# Mutating a nanobody against a Sphingomonas response regulator

The target was a DNA-binding NtrC family response regulator from Sphingomonas.

Target sequence: MPVNQRTVLVVEDDHLILLNARILLENAGLSVLVANDALQALELLDARPEVSALFTDVIMPGPIDGVALAEEVSRRRPDIPVFITSGSPETAQRTLPASASFLPKPYTASQLTSLLVA

Starting nanobody, numbered sequentially along the chain: QVQLVESGGGSVQAGGSLRLSCAASGSIPDPEIAGWFRQAPGKEREGVAALGVKKGKTYYANSVKGRFTVSLDNAKNTVYLQMNSLKPEDTALYYCAAFPLPPRGSSGQFLADYWGQGTQVTVSA

The two are predicted to dock like this:
């Protein structure tokens, strides 16, 4: 899929991290939709079929964290890649969905775009 | 045309303090997030601190937590960045930014971004 037709759903409750990720991805030519928690993310996933990838943080408020979100997105949309990011060493100990890729923080624009553009 | 104008930059020795100010020249429609970004030579622009305008919740880069404080004076429509315990690594061009209307309902897209011209901060060893 051409880069200019790829839409990434970025899920992050930290507004600073969210804006950083958005800026990097848009500079790489991707379209970006944003959500602040897993429930908003699932609503957008259902409403916006053009979503072609998920990029989520692990730690978020509410009943669904980023690992659980990734599991649910993989179930609903097995056609899209799922990327999980965290700066917490606790995430290194968690079992991730088989189809998910992990990107530790901090990450560069090159690291992020290599994962999402490839 | 609304512009963001930063002030308060300058040179300071390591361990010193500076206070940056960011004022809007007009009304920004319903800003949801205001914040500070920085760019050092040869590096990408990175977020430093942000504030949710309605609830006042603050967000910080790990590299500045405990040293920097972002705040908003609603009466003056001015966002501040108090920078304490400055390090040479904090040397950068600092930008103020405002991001009206984060995603609402099903749209998921920001409407527009507003950026300042930047103010230089130089921290010598």
């Amino acid at each position: 899929m051409p880069v200019n037709q790829r839409t990434v759903l970025v899920v992050e409750d930290d507004h600073l991290i969210l804006l950083n990720a958005r800026i990097l991805l848009e500079n790489a030519g991707l379209s970006v939709l944003v959500a602040n928690d897993a429930l908003q993310a699932l609503e957008l996933l259902d409403a916006r079929p053009e979503v072609s990838a998920l990029f989520t943080d692990v730690i978020m408020p509410g009943p669904i964290d980023g690992v659980a979100l990734a599991e649910e997105v993989s179930r609903r949309r097995p056609d899209i890649p799922v990327f999980i990011t965290s700066g917490s060493p606790e995430t290194a100990q968690r079992t991730l969905p088989a189809s998910a890729s992990f990107l530790p923080k901090p990450y560069t624009a090159s690291q992020l775009t290599s994962l999402l553009v490839a | 045309q609304v512009q963001l104008v930063e002030s308060g930059g300058g040179s300071v020795q390591a361990g010193g303090s500076l206070r940056l100010s960011c004022a809007a020249s007009g009304s920004i429609p319903d800003p949801e997030i205001a914040g500070w970004f920085r760019q050092a030579p040869g590096k990408e622009r990175e977020g430093v601190a942000a504030l949710g305008v309605k609830k006042g919740k603050t967000y910080y880069a790990n590299s500045v937590k405990g040293r920097f404080t972002v705040s908003l004076d609603n009466a003056k429509n001015t966002v501040y960045l108090q920078m304490n315990s400055l390090k040479p690594e904090d040397t950068a061009l600092y930008y103020c930014a405002a991001f009206p209307l984060p995603p609402r309902g099903s749209s998921g897209q920001f409407l527009a971004d507003y950026w300042g011209q930047g103010t230089q901060v130089t921290v010598s060893a």

All structures and outcomes described here came from computation, and none was measured in an experiment.

## 1. Gly52Val and Gly105Arg

The first mutant combined Gly52Val in CDR2 with Gly105Arg in CDR3, and predicted affinity was essentially unchanged. Neither glycine had made a steady contact. Val52 packed against target His15, while Arg105 only grazed target Glu43, and framework Phe37 lost its contact with target Leu19. The starting nanobody remained the working design.

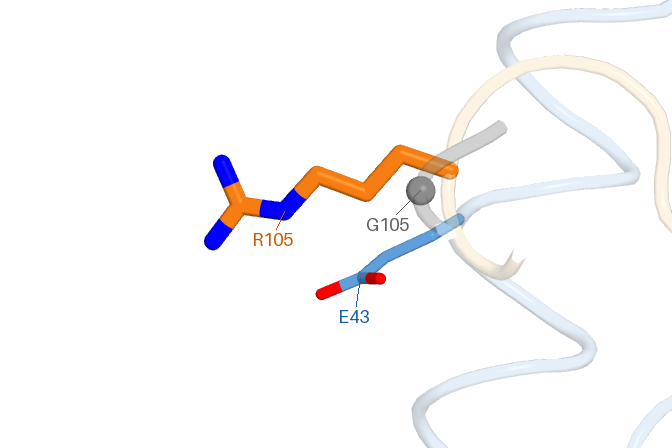
Gly105Arg beside target Glu43, with the old side chain in gray, the new one in orange and the target in blue. Throughout, dashed lines are the polar contacts of just the one model drawn; the description keeps to bonds found in a majority of the models.

## 2. Ile33Ser and Asp113Glu

With Ile33Ser in CDR1 and Asp113Glu in CDR3, predicted affinity was far lower. Ile33 had rested against target His15 and Leu19, and Asp113 had formed a salt bridge with target Arg22. The mutant could not be placed reliably on the target. A small, polar serine may have covered that surface poorly, but its effect could not be separated from that of the longer acid.

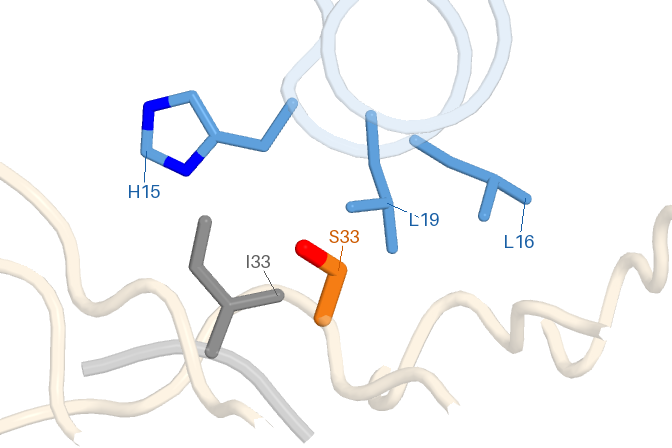
Ile33Ser with target His15, Leu16 and Leu19.

## 3. Ile33His and Gly52Val

Pairing Ile33His with Gly52Val gave higher predicted affinity. His33 kept the packing against target His15 and Leu19 and added a hydrogen bond to His15, as a ring with polar nitrogens can. Val52 also met target His15, where glycine had offered no side chain. In the framework, Glu44 gained a contact with target Ala109 and Phe37 left target Leu19, while Ser107 in CDR3 lost its backbone hydrogen bond to target Arg48.

Enclosing target His15 more fully plausibly helped, although neither mutation was tested alone. Both were carried forward into the working design.

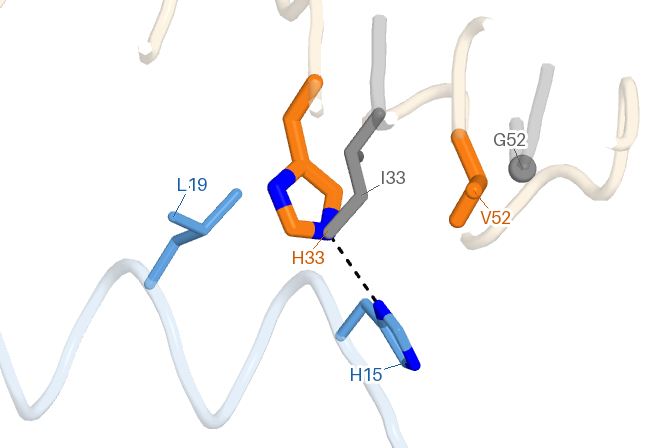
Ile33His and Gly52Val with target His15 and Leu19.

## 4. His33Tyr and Phe110Tyr

Predicted affinity was much lower after His33Tyr and the CDR3 mutation Phe110Tyr. Tyr33 reproduced the hydrogen bond to target His15 and the packing against His15 and Leu19. Phe110 had lain against target Arg22 and Val34, whereas Tyr110 merely brushed Arg22. Either larger side chain might have fitted less well, and the contacts did not settle which.

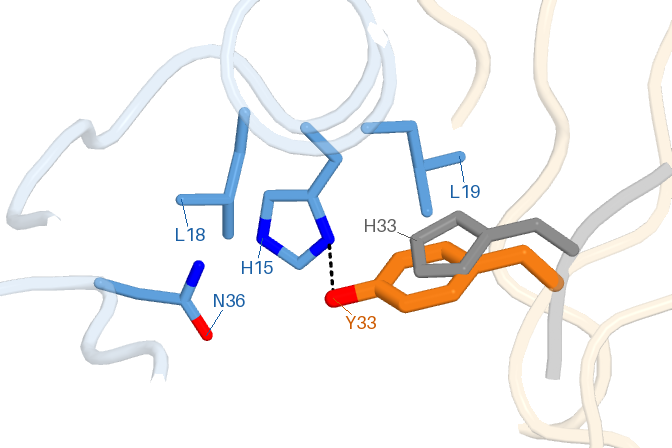
His33Tyr among target His15, Leu18, Leu19 and Asn36.

## 5. Val52Tyr and Phe99Leu

Val52Tyr together with Phe99Leu in CDR3 lowered predicted affinity sharply. Val52 had touched target His15, and Phe99 had covered the hydrophobic target residues Leu19 and Ile23. No dependable model of the complex emerged, so crowding by tyrosine and thinner coverage by leucine were only possible explanations.

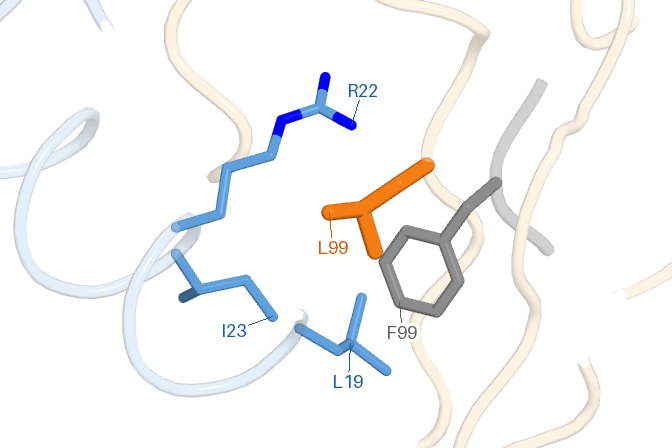
Phe99Leu with target Leu19, Arg22 and Ile23.

## 6. Ala50Trp and Gly105Asp

The mutant carrying Ala50Trp in CDR2 and Gly105Asp had far lower predicted affinity. Ala50 had sat against target Leu16, while Gly105 had no steady partner. The mutant's binding position was uncertain. Tryptophan may have been too bulky for a space occupied by a methyl group, though aspartate could also have disturbed CDR3.

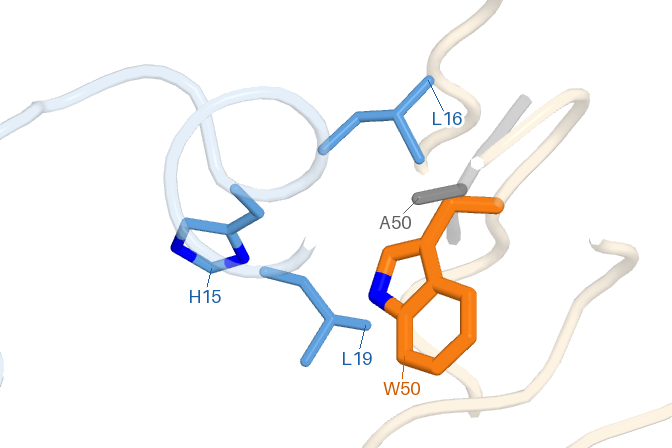
Ala50Trp with target His15, Leu16 and Leu19.

## 7. Phe99Tyr and Phe110Gln

Phe99Tyr and Phe110Gln left predicted affinity much lower. The nanobody shifted, and Tyr99 kept target Leu19 but lost Ile23. Gln110 gave up the contacts with target Arg22 and Val34, and binder His33 lost target Leu19. Poorer coverage of the target's Leu19 and Ile23, a surface with little to offer a hydroxyl, was one plausible cause.

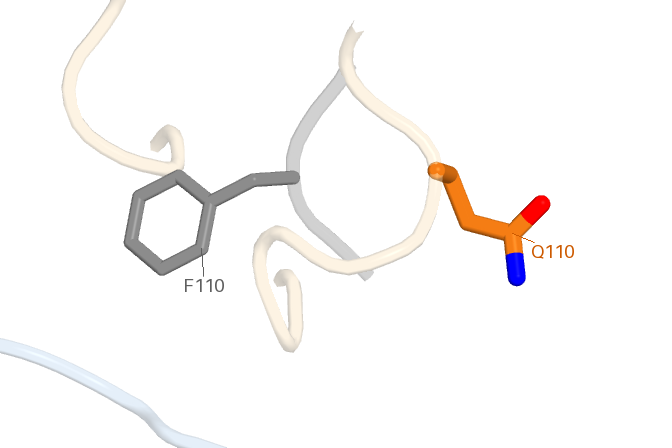
Phe110Gln, with the old binder laid onto the new pose and no target residue near enough to draw.

## 8. His33Ile and Ala50Leu

When the reversion His33Ile was combined with Ala50Leu, predicted affinity was far lower. The nanobody adopted a different pose. Ile33 lay against target Asn20, Ile23 and Leu24, away from His15 and Leu19, and Leu50 reached beyond target Leu16 to Leu19 and Asn20. These new contacts apparently did not compensate for the old arrangement, which included a hydrogen bond that an isoleucine side chain cannot make.

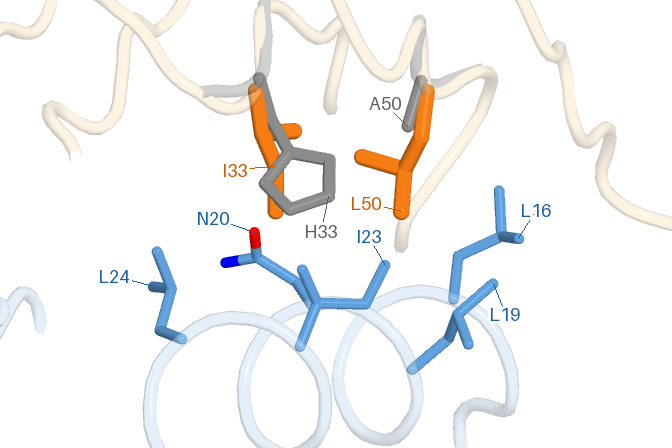
His33Ile and Ala50Leu with target Leu16, Leu19, Asn20, Ile23 and Leu24, the old binder laid onto the new pose.

## 9. Ala50Leu and Gly105Ile

Ala50Leu with Gly105Ile made little difference to predicted affinity. Leu50 kept target Leu16 and added His15 and Leu19, while Ile105, like glycine, found no steady partner. The pose shifted, and Phe110 lost target Arg22 and Val34. Leucine was thus tolerated at position 50 when His33 was present, but the working design was kept.

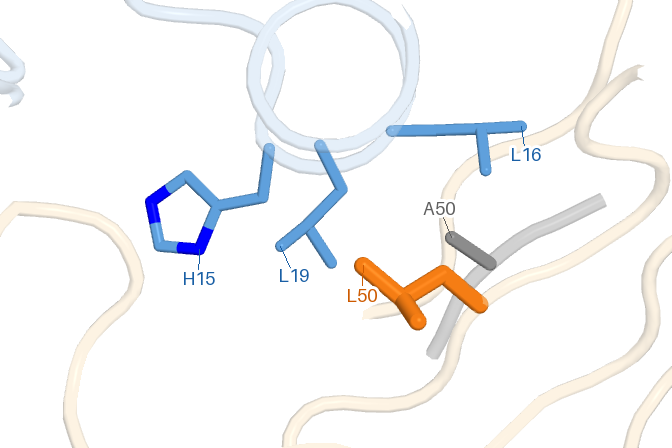
Ala50Leu with target His15, Leu16 and Leu19.

## 10. Tyr59Arg and Ser106Pro

Much lower predicted affinity followed Tyr59Arg in CDR2 and Ser106Pro in CDR3. Tyr59 had packed against target Asp14 and His15, and Ser106 had made no lasting contact. Although arginine can pair with aspartate, the mutant had no convincing bound arrangement. Losing the aromatic ring or constraining the loop with proline could each have been responsible.

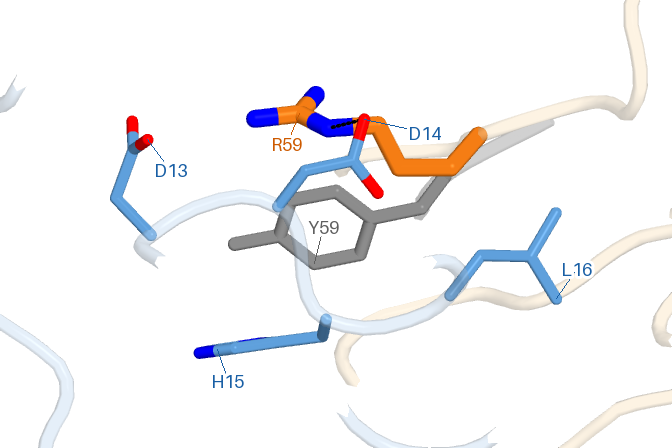
Tyr59Arg with target Asp13, Asp14, His15 and Leu16.

## 11. Arg104Tyr and Ser107Gln

Predicted affinity stayed about level with the CDR3 mutations Arg104Tyr and Ser107Gln. Arg104 had lacked a steady contact, but Tyr104 settled against target Leu33 and Leu44. Gln107 lost serine's faint contact with target Arg48, and in the shifted pose Phe110 left target Arg22 and Val34. The loop seemed to trade one patch for another, and neither mutation was retained.

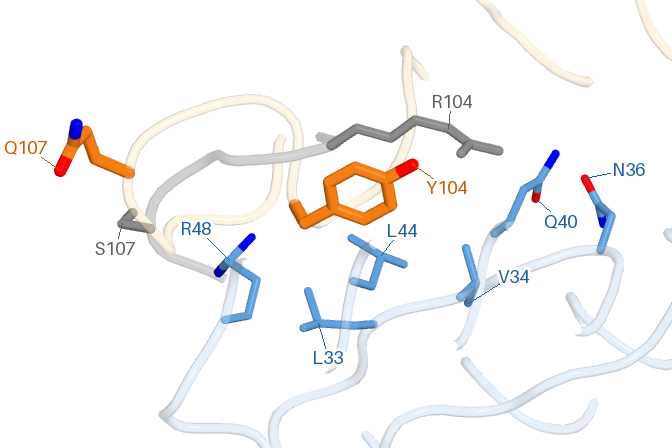
Arg104Tyr and Ser107Gln with target Leu33, Val34, Asn36, Gln40, Leu44 and Arg48.

## 12. Pro102Gly and Phe110Asn

Pro102Gly and Phe110Asn, both in CDR3, produced higher predicted affinity. Position 102 made no steady contact before or after, and Asn110 gave up phenylalanine's packing against target Arg22 and Val34, so the contacts did not explain the gain. The pose shifted, and an altered loop may have let the rest of the nanobody seat better. This mutant became the working design.

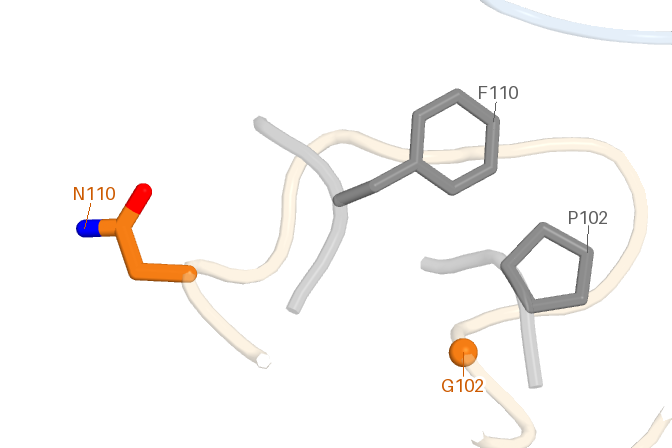
Phe110Asn and Pro102Gly, with the old binder laid onto the new pose and no target residue near enough to draw.

## 13. Tyr59His and Ser107Gly

For Tyr59His with Ser107Gly, predicted affinity was lower. His59 still lay against target Asp14 and His15, and position 107 had no steady partner in either form. The unchanged contacts offered no explanation, though a smaller ring or a looser loop might have mattered.

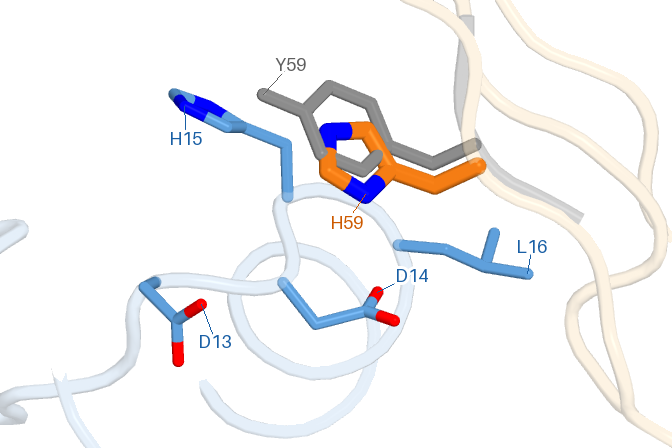
Tyr59His with target Asp13, Asp14, His15 and Leu16.

## 14. Tyr59Phe and Asp113Glu

The conservative pair Tyr59Phe and Asp113Glu lowered predicted affinity. Phe59 preserved the packing against target Asp14 and His15. Glu113, like aspartate, formed a salt bridge with target Arg22 while lying near the negative charge of target Glu26. With the same partners present, the cost may have come from the missing hydroxyl or the acid's extra length.

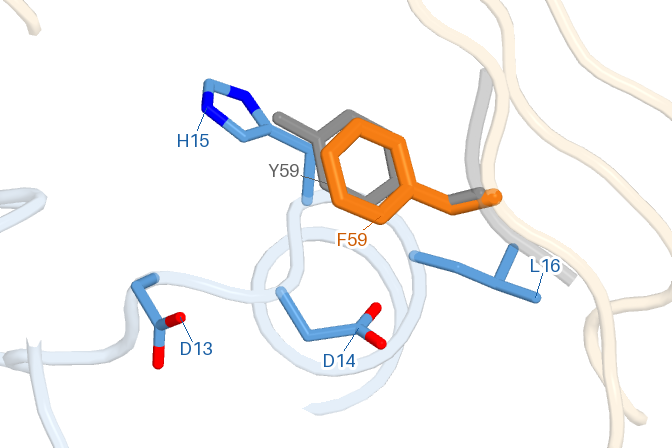
Tyr59Phe with target Asp13, Asp14, His15 and Leu16.

## 15. Gly105Ile and Asp113Asn

Predicted affinity came out lower with Gly105Ile and Asp113Asn. Position 105 stayed peripheral, skimming target Leu44 and Ala47 in place of Leu33 and Leu44. Neutral Asn113 removed the like-charge pairing with target Glu26 but reduced the salt bridge with target Arg22 to a hydrogen bond. This suggested, without isolating the effect, that the attraction was worth more than the repulsion cost.

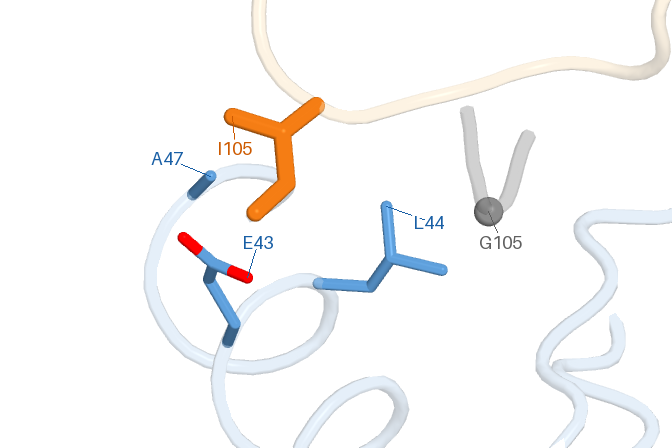
Gly105Ile with target Glu43, Leu44 and Ala47, the old binder laid onto the new pose.

## 16. Val52Ser and Asp113Trp

Combining Val52Ser and Asp113Trp made predicted affinity far lower. Val52 had packed against target His15, and Asp113 had paired with target Arg22. The mutant could not be positioned with confidence, perhaps because it removed both a nonpolar contact and a complementary charge.

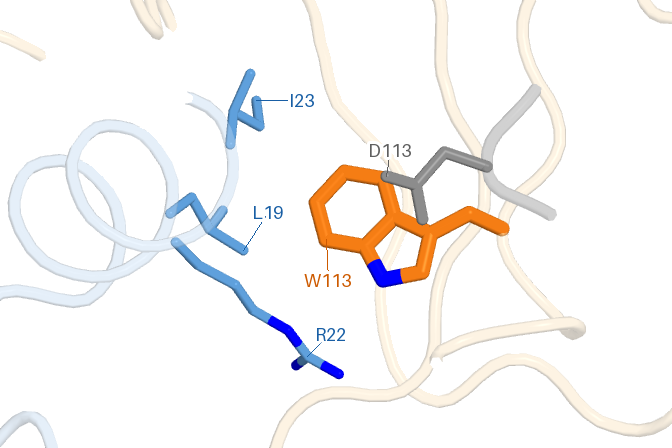
Asp113Trp with target Leu19, Arg22 and Ile23.

## 17. Ser107Leu and Asp113Trp

Ser107Leu with Asp113Trp gave much lower predicted affinity. Neither serine nor leucine at position 107 engaged the target steadily. Trp113 packed against target Arg22 and Ile23 and hydrogen-bonded to target Glu26, but the salt bridge was gone. Both mutants containing Trp113 fared badly, hinting that added bulk was no substitute for the short acid.

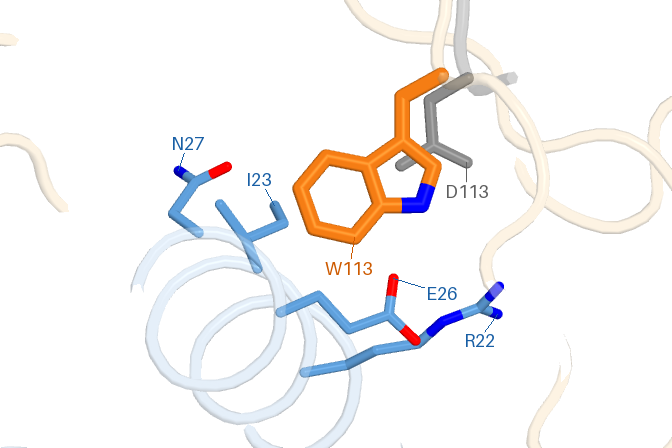
Asp113Trp with target Arg22, Ile23, Glu26 and Asn27.

## 18. Tyr59Lys and Gly105Glu

With Tyr59Lys and Gly105Glu, predicted affinity was far lower. Lys59 kept the packing against target Asp14 and His15 and added a salt bridge to Asp14. Glu105 only grazed target Arg48, where glycine had skimmed target Leu33 and Leu44. Target His15 gained a hydrogen bond with the backbone of binder Ala50 and lost the one with binder His33. The new salt bridge may have been outweighed by this rearrangement or by the loss of the ring.

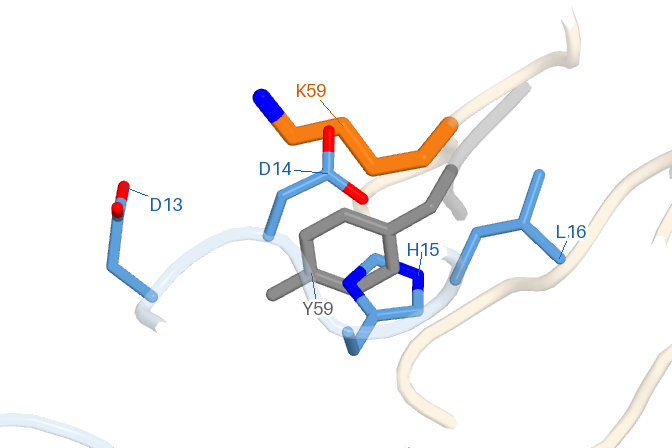
Tyr59Lys with target Asp13, Asp14, His15 and Leu16.

## The final design and what the predictions favor

Mutant 12 was the best design overall, carrying Ile33His, Gly52Val, Pro102Gly and Phe110Asn. Its predicted affinity was far higher than that of the starting nanobody, and its interface was modelled with moderate confidence.

Final sequence: QVQLVESGGGSVQAGGSLRLSCAASGSIPDPEHAGWFRQAPGKEREGVAALVVKKGKTYYANSVKGRFTVSLDNAKNTVYLQMNSLKPEDTALYYCAAFPLGPRGSSGQNLADYWGQGTQVTVSA

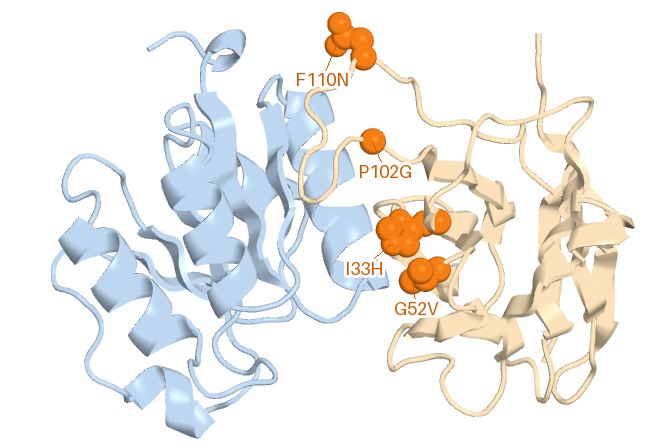
The final complex, with the target in pale blue, the binder in pale orange and the side chains that differ from the start as orange spheres.

The predictions favored a binder that surrounds target His15, using histidine at 33 for packing and a hydrogen bond, a compact valine at 52, and tyrosine at 59, which also covered target Asp14. The target's helical hydrophobic surface called for nonpolar partners: binder Ala50 on Leu16, Phe99 on Leu19 and Ile23, and framework Phe37 and Trp115 on Ile23. Aspartate at 113 was preferred opposite target Arg22 despite nearby Glu26. Framework Glu44 added packing against target Thr108 and Ala109 and a hydrogen bond to the latter's backbone.

The predictions disfavored mutants that replaced Tyr59, Phe99 or Asp113, even conservatively, or put large aromatics at 50 or 52, although every mutation was tested with a partner. Changes at positions 104 to 107 brought no predicted gain, and position 110 needed no aromatic contact when asparagine there was paired with Gly102.